# Designing an antibody against ribosome-binding factor A

The target is ribosome-binding factor A from Nitratiruptoraceae, a bacterial protein that assists maturation of the small ribosomal subunit.

Target sequence: MKPSEIKRKRQASLLRELISEAVGQLDDERLHGITVTEVDVKKGGYDADVYIDKSFYSPEEQKEILKALKKAAPLLQSYCLEMSGWFKCPKFHFKFDELLDQQKKIEDLFAKIKEEK

The site is mostly helical and spans two stretches of the target, Ser13 to Leu26 and Leu75 to Ser84. It mixes hydrophobic side chains with polar ones, including the acidic Glu17, Glu21 and Glu82. The binder is an antibody Fv, numbered sequentially along each chain.

Starting design: VH: DVQLQESGPSLVKPSQTLSLTCSVTGDVDSVKSLSWIRKFPGNRLEYMGYVFLGVLISYNPSLKSRISITRDTSKNQYYLDLNSVTTEDTATYYCANLPKGYWGQGTLVTVSA VL: DIVLTQSPATLSVTPGNSVSLSCRASQSILILFHWYQQKSHESPRLLIKAITQRVSGIPSRFSGSGSGTDFTLSINSVETEDFGMYFCQQSSRAPFTFGGGTKLEIK

Initially, the heavy chain covers the target's Gln25, Leu26 and second stretch, while the light chain meets the target's Ser13, Leu14, Glu17 and Leu18.

All structures and binding outcomes here are computed predictions, with no experimental measurement behind them. Each design is made from, and compared with, the parent sequence, meaning the highest-ranked one up to that point.

## Design 1: heavy-chain Tyr50Lys

Heavy-chain Tyr50Lys leaves predicted affinity about the same, so the parent sequence stays. The CDR-H2 tyrosine hydrogen-bonds to the target's Gln25 and Tyr79 and lies against both, as well as Met83. Lysine keeps the bonds and adds a salt bridge to target Glu21, but gives up the ring's packing. Gain and loss plausibly cancel.

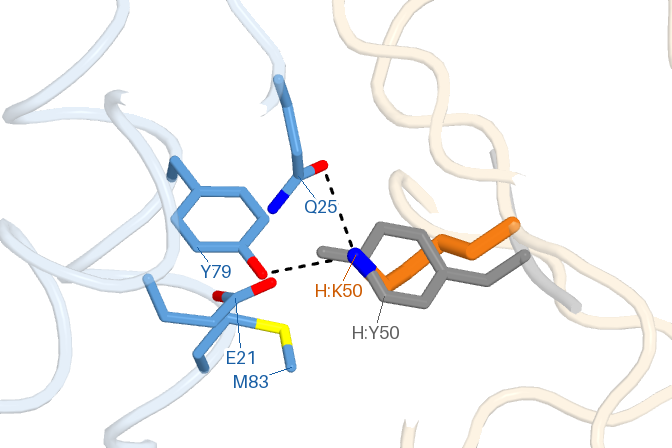
Heavy-chain Tyr50Lys, with the old side chain gray, the new one orange, and target Glu21, Gln25, Tyr79 and Met83 blue. Here and below, any dashes link polar atoms that lie close in one sampled model; the description keeps to bonds found in a majority of the models.

## Design 2: heavy-chain Ser58Asn

With heavy-chain Ser58Asn, the ranking holds level, and the swap is not kept. This CDR-H2 serine only grazes the target's Glu21 and Gln25, and asparagine only grazes Gln25. Exchanging small polar residues at the rim seems to matter little.

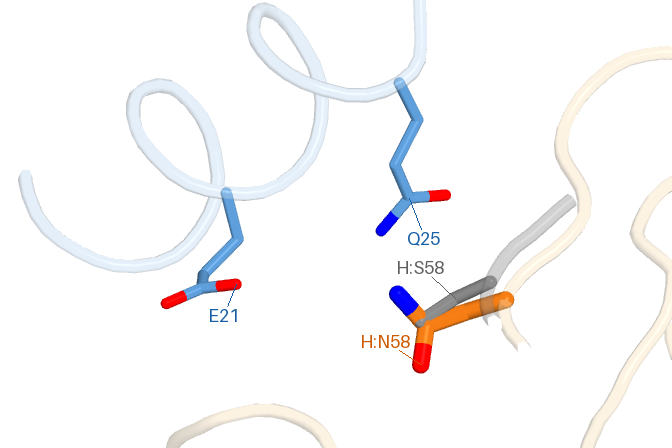
Heavy-chain Ser58Asn beside target Glu21 and Gln25.

## Design 3: heavy-chain Ile57Leu and Pro99Leu

Heavy-chain Ile57Leu with Pro99Leu ranks worse. Position 57 is peripheral before and after. In CDR-H3, Pro99 rests on the target's Glu82 and Met83, whereas leucine meets Tyr79. The binder shifts, losing hydrogen bonds from heavy-chain Ser33 to target Glu82 and from heavy-chain Tyr50 to target Gln25. Proline's rigidity may help set the loop, though neither swap is tested alone.

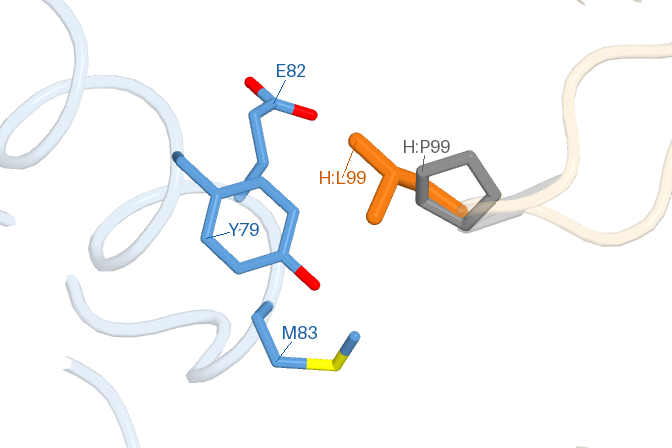
Heavy-chain Pro99Leu near target Tyr79, Glu82 and Met83, with the old binder laid onto the new pose.

## Design 4: heavy-chain Ser33Thr

Predicted affinity is essentially unchanged by heavy-chain Ser33Thr. In CDR-H1, threonine preserves serine's backbone and side-chain hydrogen bonds to the target's Glu82 and also reaches Met83. The extra methyl group fits without evident benefit, and serine stays.

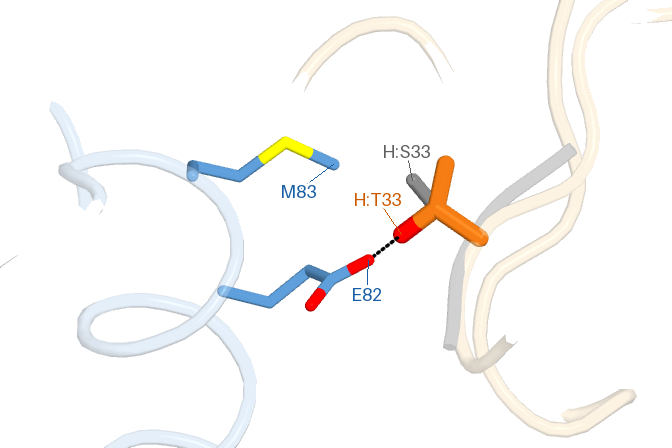
Heavy-chain Ser33Thr with target Glu82 and Met83.

## Design 5: heavy-chain Phe52Lys and light-chain Leu30Phe

When heavy-chain Phe52Lys joins light-chain Leu30Phe, predicted affinity falls sharply. The CDR-H2 phenylalanine had spanned the target's Leu75, Ser78, Tyr79 and Glu82, and the CDR-L1 leucine had touched Ser13 and Glu17. The variant cannot be placed reliably, so its contacts are unknown. A charge on that largely nonpolar patch is a likely problem, but the bulkier light-chain residue could contribute.

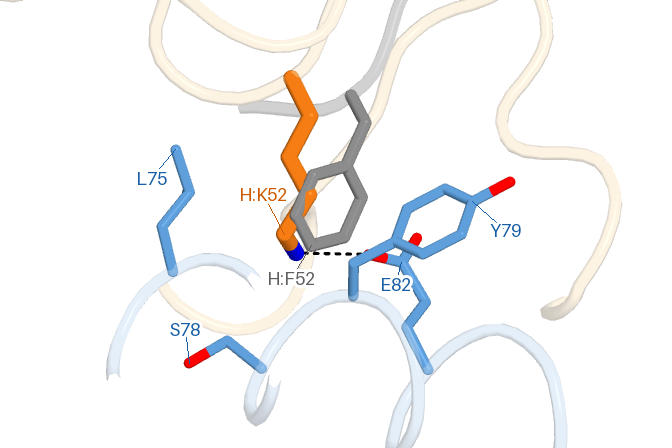
Heavy-chain Phe52Lys with target Leu75, Ser78, Tyr79 and Glu82.

## Design 6: heavy-chain Leu56Ile and Pro99Leu

Heavy-chain Leu56Ile plus Pro99Leu ranks far worse. Isoleucine keeps this CDR-H2 position against the target's Leu26, Leu75 and Tyr79 but loses Gln25. Leucine at 99 retains target Met83 and loses Glu82. Despite new hydrogen bonds elsewhere, those lost in design 3 vanish again, which casts suspicion on the shared Pro99Leu without isolating it.

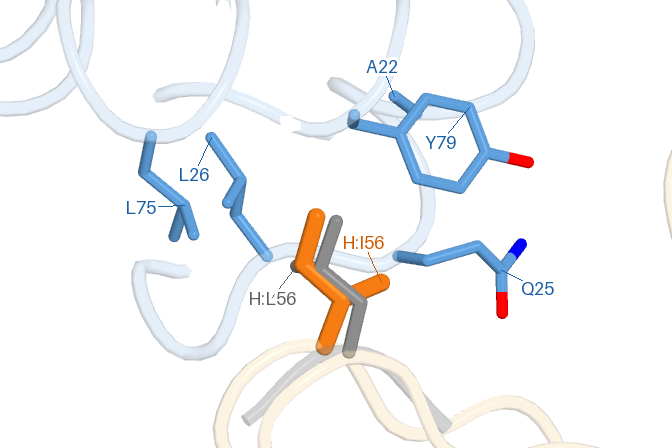
Heavy-chain Leu56Ile among target Ala22, Gln25, Leu26, Leu75 and Tyr79.

## Design 7: light-chain Ser92Gly and Ala94Thr

Predicted affinity rises with light-chain Ser92Gly and Ala94Thr, both in CDR-L3. Glycine gives up serine's hydrogen bond to the target's Glu17. Where alanine merely brushed target Glu21, threonine hydrogen-bonds to it through both backbone and side chain. A hydroxyl suits a carboxylate, so this may explain the gain, although the swaps come together. Both enter the parent sequence.

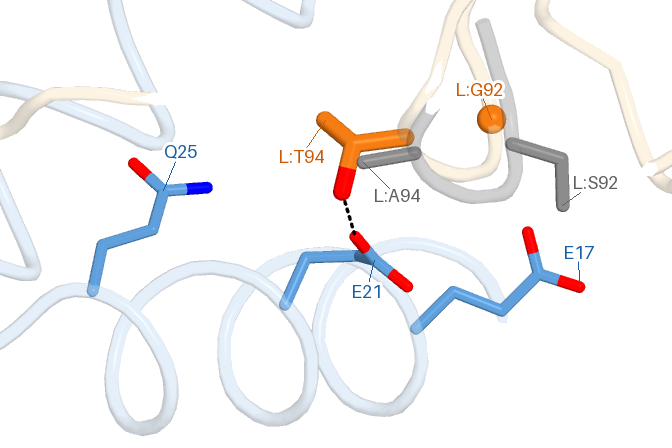
Light-chain Ser92Gly and Ala94Thr facing target Glu17, Glu21 and Gln25.

## Design 8: heavy-chain Tyr50Gln and Phe52Asp

Combining heavy-chain Tyr50Gln and Phe52Asp gives a far worse ranking. Both original rings lean on the target's Tyr79, and the variant has no dependable docked arrangement. Removing them probably strips away useful nonpolar surface, while aspartate may also repel target Glu82.

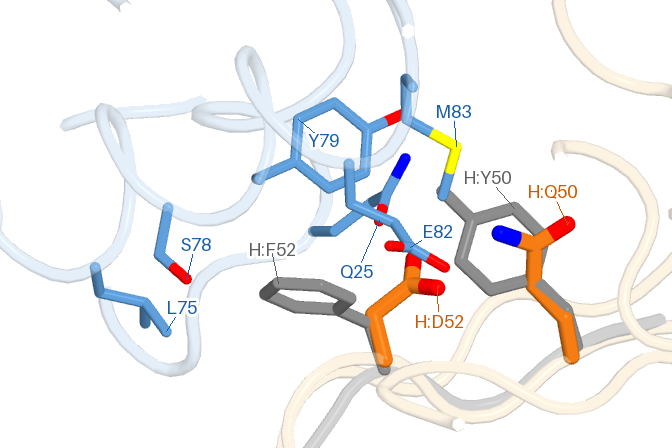
Heavy-chain Tyr50Gln and Phe52Asp laid onto the earlier pose, near target Gln25, Leu75, Tyr79, Glu82 and Met83.

## Design 9: heavy-chain Phe52Ile and Pro99Ala

Heavy-chain Phe52Ile with Pro99Ala brings a steep fall in predicted affinity. Both original residues touch the target's Glu82, and without them the binder's position is uncertain. Isoleucine is still hydrophobic, so the flat ring's shape may matter, or losing proline may be enough to explain the fall.

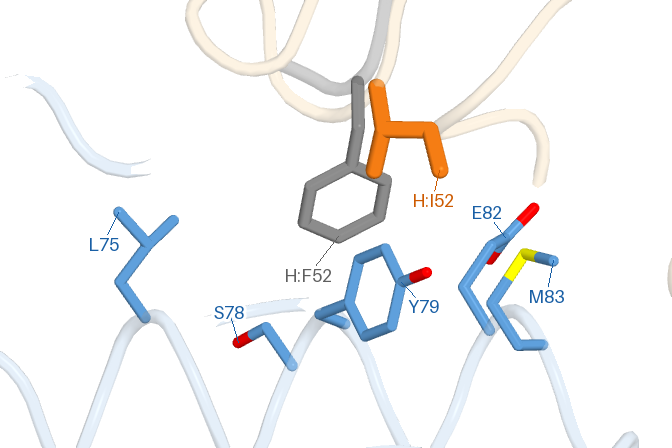
Heavy-chain Phe52Ile with target Leu75, Ser78, Tyr79, Glu82 and Met83.

## Design 10: heavy-chain Ser33Leu and light-chain Leu32Gly

The pairing of heavy-chain Ser33Leu and light-chain Leu32Gly ranks much worse. Leucine at 33 trades a hydrogen bond to the target's Glu82 for packing against Glu82 and Met83. In CDR-L1, glycine abandons the contacts with target Leu14 and Leu18. Uncovering those leucines is a plausible cost, though the two effects cannot be separated.

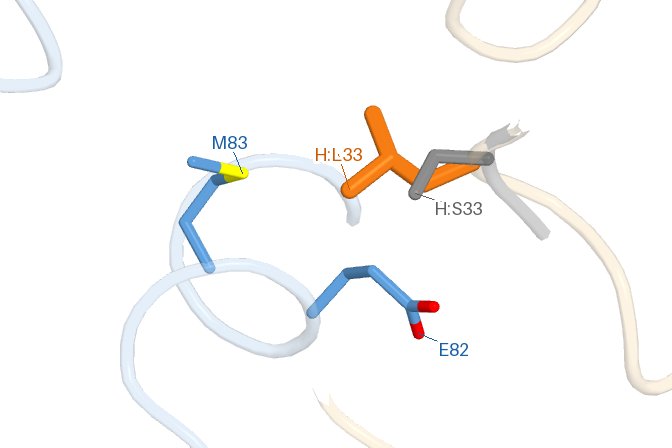
Heavy-chain Ser33Leu against target Glu82 and Met83.

## Design 11: heavy-chain Ser33Tyr and light-chain Arg93Gln

Heavy-chain Ser33Tyr and light-chain Arg93Gln together leave the ranking about level, and neither is kept. Tyrosine replaces the hydrogen bond to the target's Glu82 with packing across Tyr79, Glu82 and Met83, while heavy-chain Tyr50 loses its touch on Met83. Glutamine drops arginine's faint contact with target Glu21. Position 33 apparently has room for a large side chain.

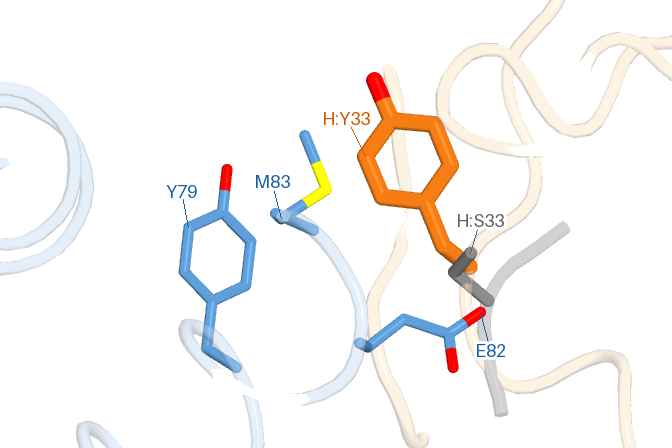
Heavy-chain Ser33Tyr with target Tyr79, Glu82 and Met83.

## Design 12: heavy-chain Ser30Gly and Ser33Arg

With heavy-chain Ser30Gly and Ser33Arg, predicted affinity falls a long way. Position 30 makes no lasting target contact in either form. Arginine lies against the target's Met83 without pairing with Glu82, and the salt bridge from heavy-chain Lys100 to Glu82 disappears. A second positive charge may disturb that pair, or glycine may loosen CDR-H1.

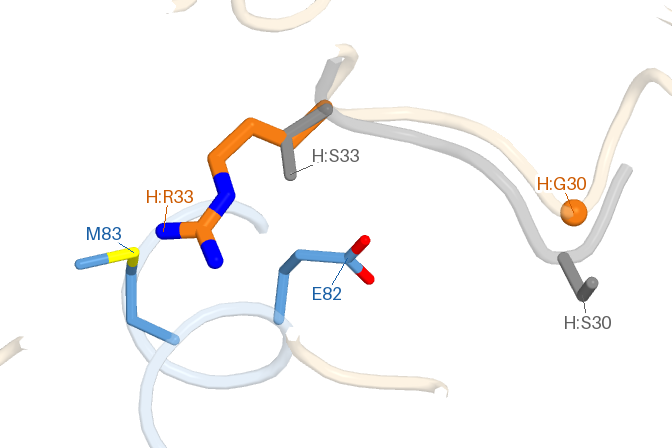
Heavy-chain Ser30Gly and Ser33Arg, with target Glu82 and Met83.

## Design 13: light-chain Leu32Glu

Light-chain Leu32Glu alone ranks far worse. Leucine had nestled against the target's Leu14 and Leu18, and the glutamate variant yields no trustworthy complex. The likely reason is that a carboxylate is costly to bury against leucines, especially near the target's own Glu17.

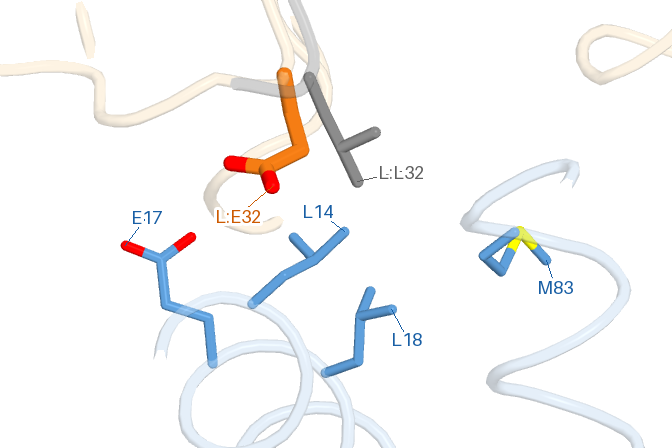
Light-chain Leu32Glu laid onto the earlier pose, near target Leu14, Glu17, Leu18 and Met83.

## Design 14: light-chain Leu30Gln and Leu32Glu

For light-chain Leu30Gln with Leu32Glu, predicted affinity again falls steeply. The parent sequence's Leu30 covers the target's Ser13, Leu14 and Glu17, but the variant's placement is unresolved. Since Leu32Glu does this alone, we learn only that glutamine does not rescue it.

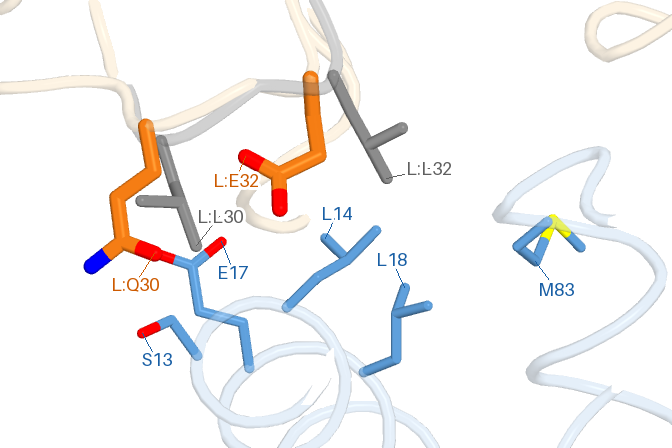
Light-chain Leu30Gln and Leu32Glu laid onto the earlier pose, near target Ser13, Leu14, Glu17, Leu18 and Met83.

## Design 15: heavy-chain Ser33His

Heavy-chain Ser33His ranks on a par with the parent sequence, which stays. Histidine sits against the target's Glu82 and Met83 in place of serine's hydrogen bond to Glu82. That bond therefore looks replaceable by packing.

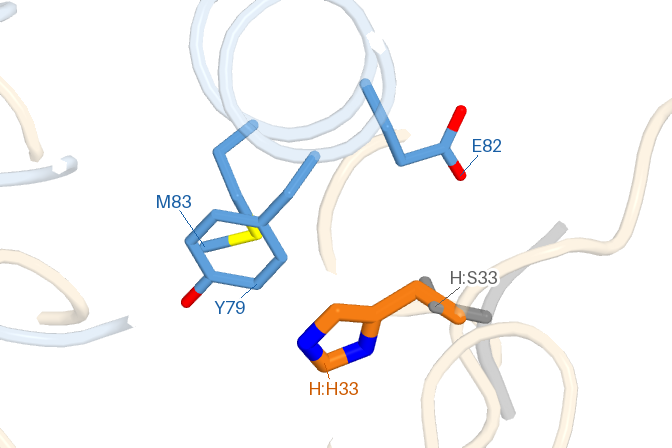
Heavy-chain Ser33His beside target Tyr79, Glu82 and Met83.

## Design 16: light-chain Leu32Ile

Little happens to predicted affinity with light-chain Leu32Ile, and leucine is retained. Isoleucine maintains contact with the target's Leu14 and Leu18 and adds Met83. Read alongside the glycine and glutamate variants, this suggests that hydrophobic bulk matters more here than exact branching.

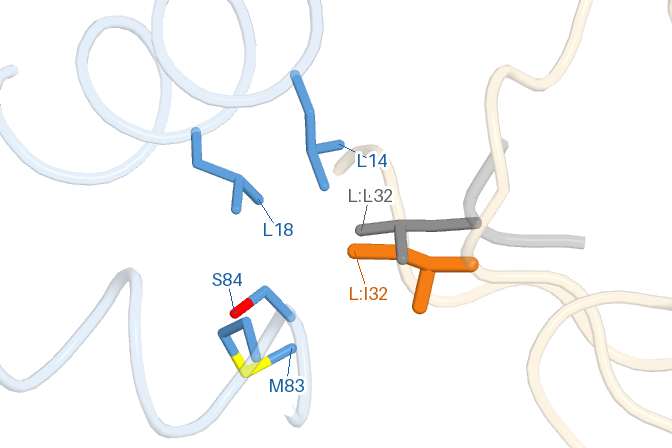
Light-chain Leu32Ile with target Leu14, Leu18, Met83 and Ser84.

## Design 17: light-chain Gly92Leu

Light-chain Gly92Leu ranks better and joins the parent sequence. Glycine hardly reaches the target's Glu17 and Glu21, whereas leucine settles against Glu17. Glutamate has a nonpolar stem, and covering it may supply the gain. The improvement comes even though heavy-chain Ser33 loses its hydrogen bond to target Glu82.

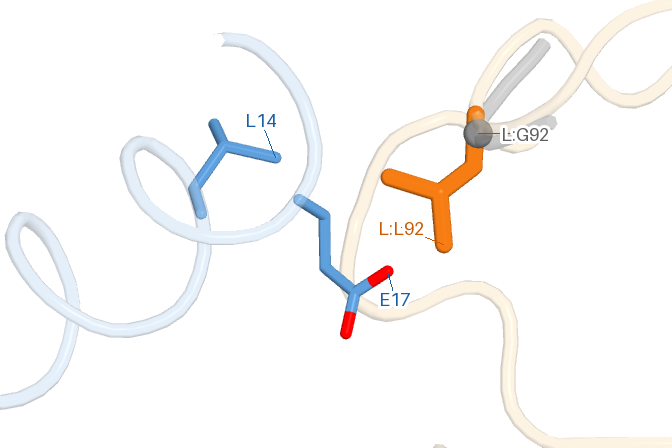
Light-chain Gly92Leu near target Leu14 and Glu17.

## Design 18: heavy-chain Ser33Met and light-chain Ile29Val

Predicted affinity rises with heavy-chain Ser33Met and light-chain Ile29Val, and both are carried forward. Serine by now only skims the target's Glu82 and Met83, while methionine lies against Tyr79 and Met83. Its flexible, uncharged chain may fit where rings brought no net gain, though those were tried in an earlier parent sequence. Light-chain position 29 stays off the target, but an indirect contribution cannot be excluded.

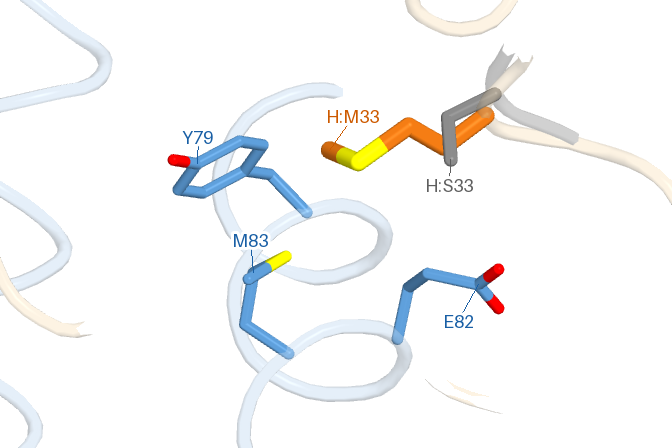
Heavy-chain Ser33Met with target Tyr79, Glu82 and Met83.

## The resulting antibody

Design 18 is the best overall, ranking far better than the start with a confidently predicted interface. It carries heavy-chain Ser33Met and light-chain Ile29Val, Ser92Leu and Ala94Thr.

Final sequence: VH: DVQLQESGPSLVKPSQTLSLTCSVTGDVDSVKMLSWIRKFPGNRLEYMGYVFLGVLISYNPSLKSRISITRDTSKNQYYLDLNSVTTEDTATYYCANLPKGYWGQGTLVTVSA VL: DIVLTQSPATLSVTPGNSVSLSCRASQSVLILFHWYQQKSHESPRLLIKAITQRVSGIPSRFSGSGSGTDFTLSINSVETEDFGMYFCQQSLRTPFTFGGGTKLEIK

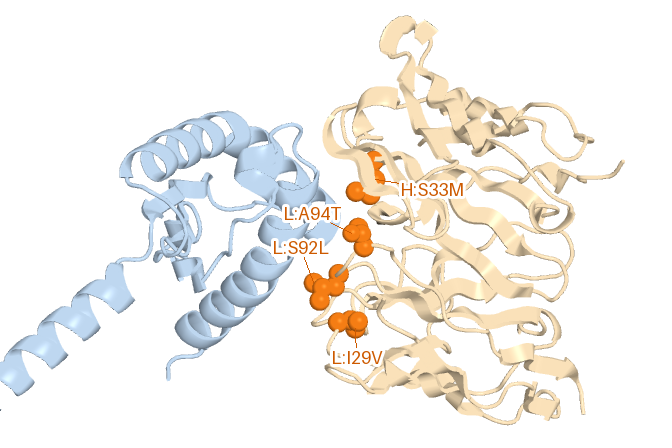
The whole final complex, with the target pale blue, the binder pale orange, and side chains that differ from the start as orange spheres.

## What this target wants from a binder

The predictions favor nonpolar cover on both stretches of the site. Heavy-chain Phe52 and Leu56 cover the target's Leu75 and Tyr79, and heavy-chain Met33 bridges Tyr79 and Met83. Light-chain position 32 needs a hydrophobic side chain, such as leucine or isoleucine, against target Leu14 and Leu18.

Around these patches, the favored design gives the target's polar residues partners. Glu82 pairs with heavy-chain Lys100 and Asn97, Glu21 with light-chain Thr94, and Gln25 with heavy-chain Tyr50, where lysine does about as well. Target Glu17 takes packing from light-chain Leu92 and a salt bridge from light-chain Arg93.

The clearest thing to avoid is an acidic residue at light-chain position 32. The predictions also disfavor glycine there, arginine at heavy-chain position 33, and replacing heavy-chain Phe52 or Pro99, although that evidence comes only from paired swaps.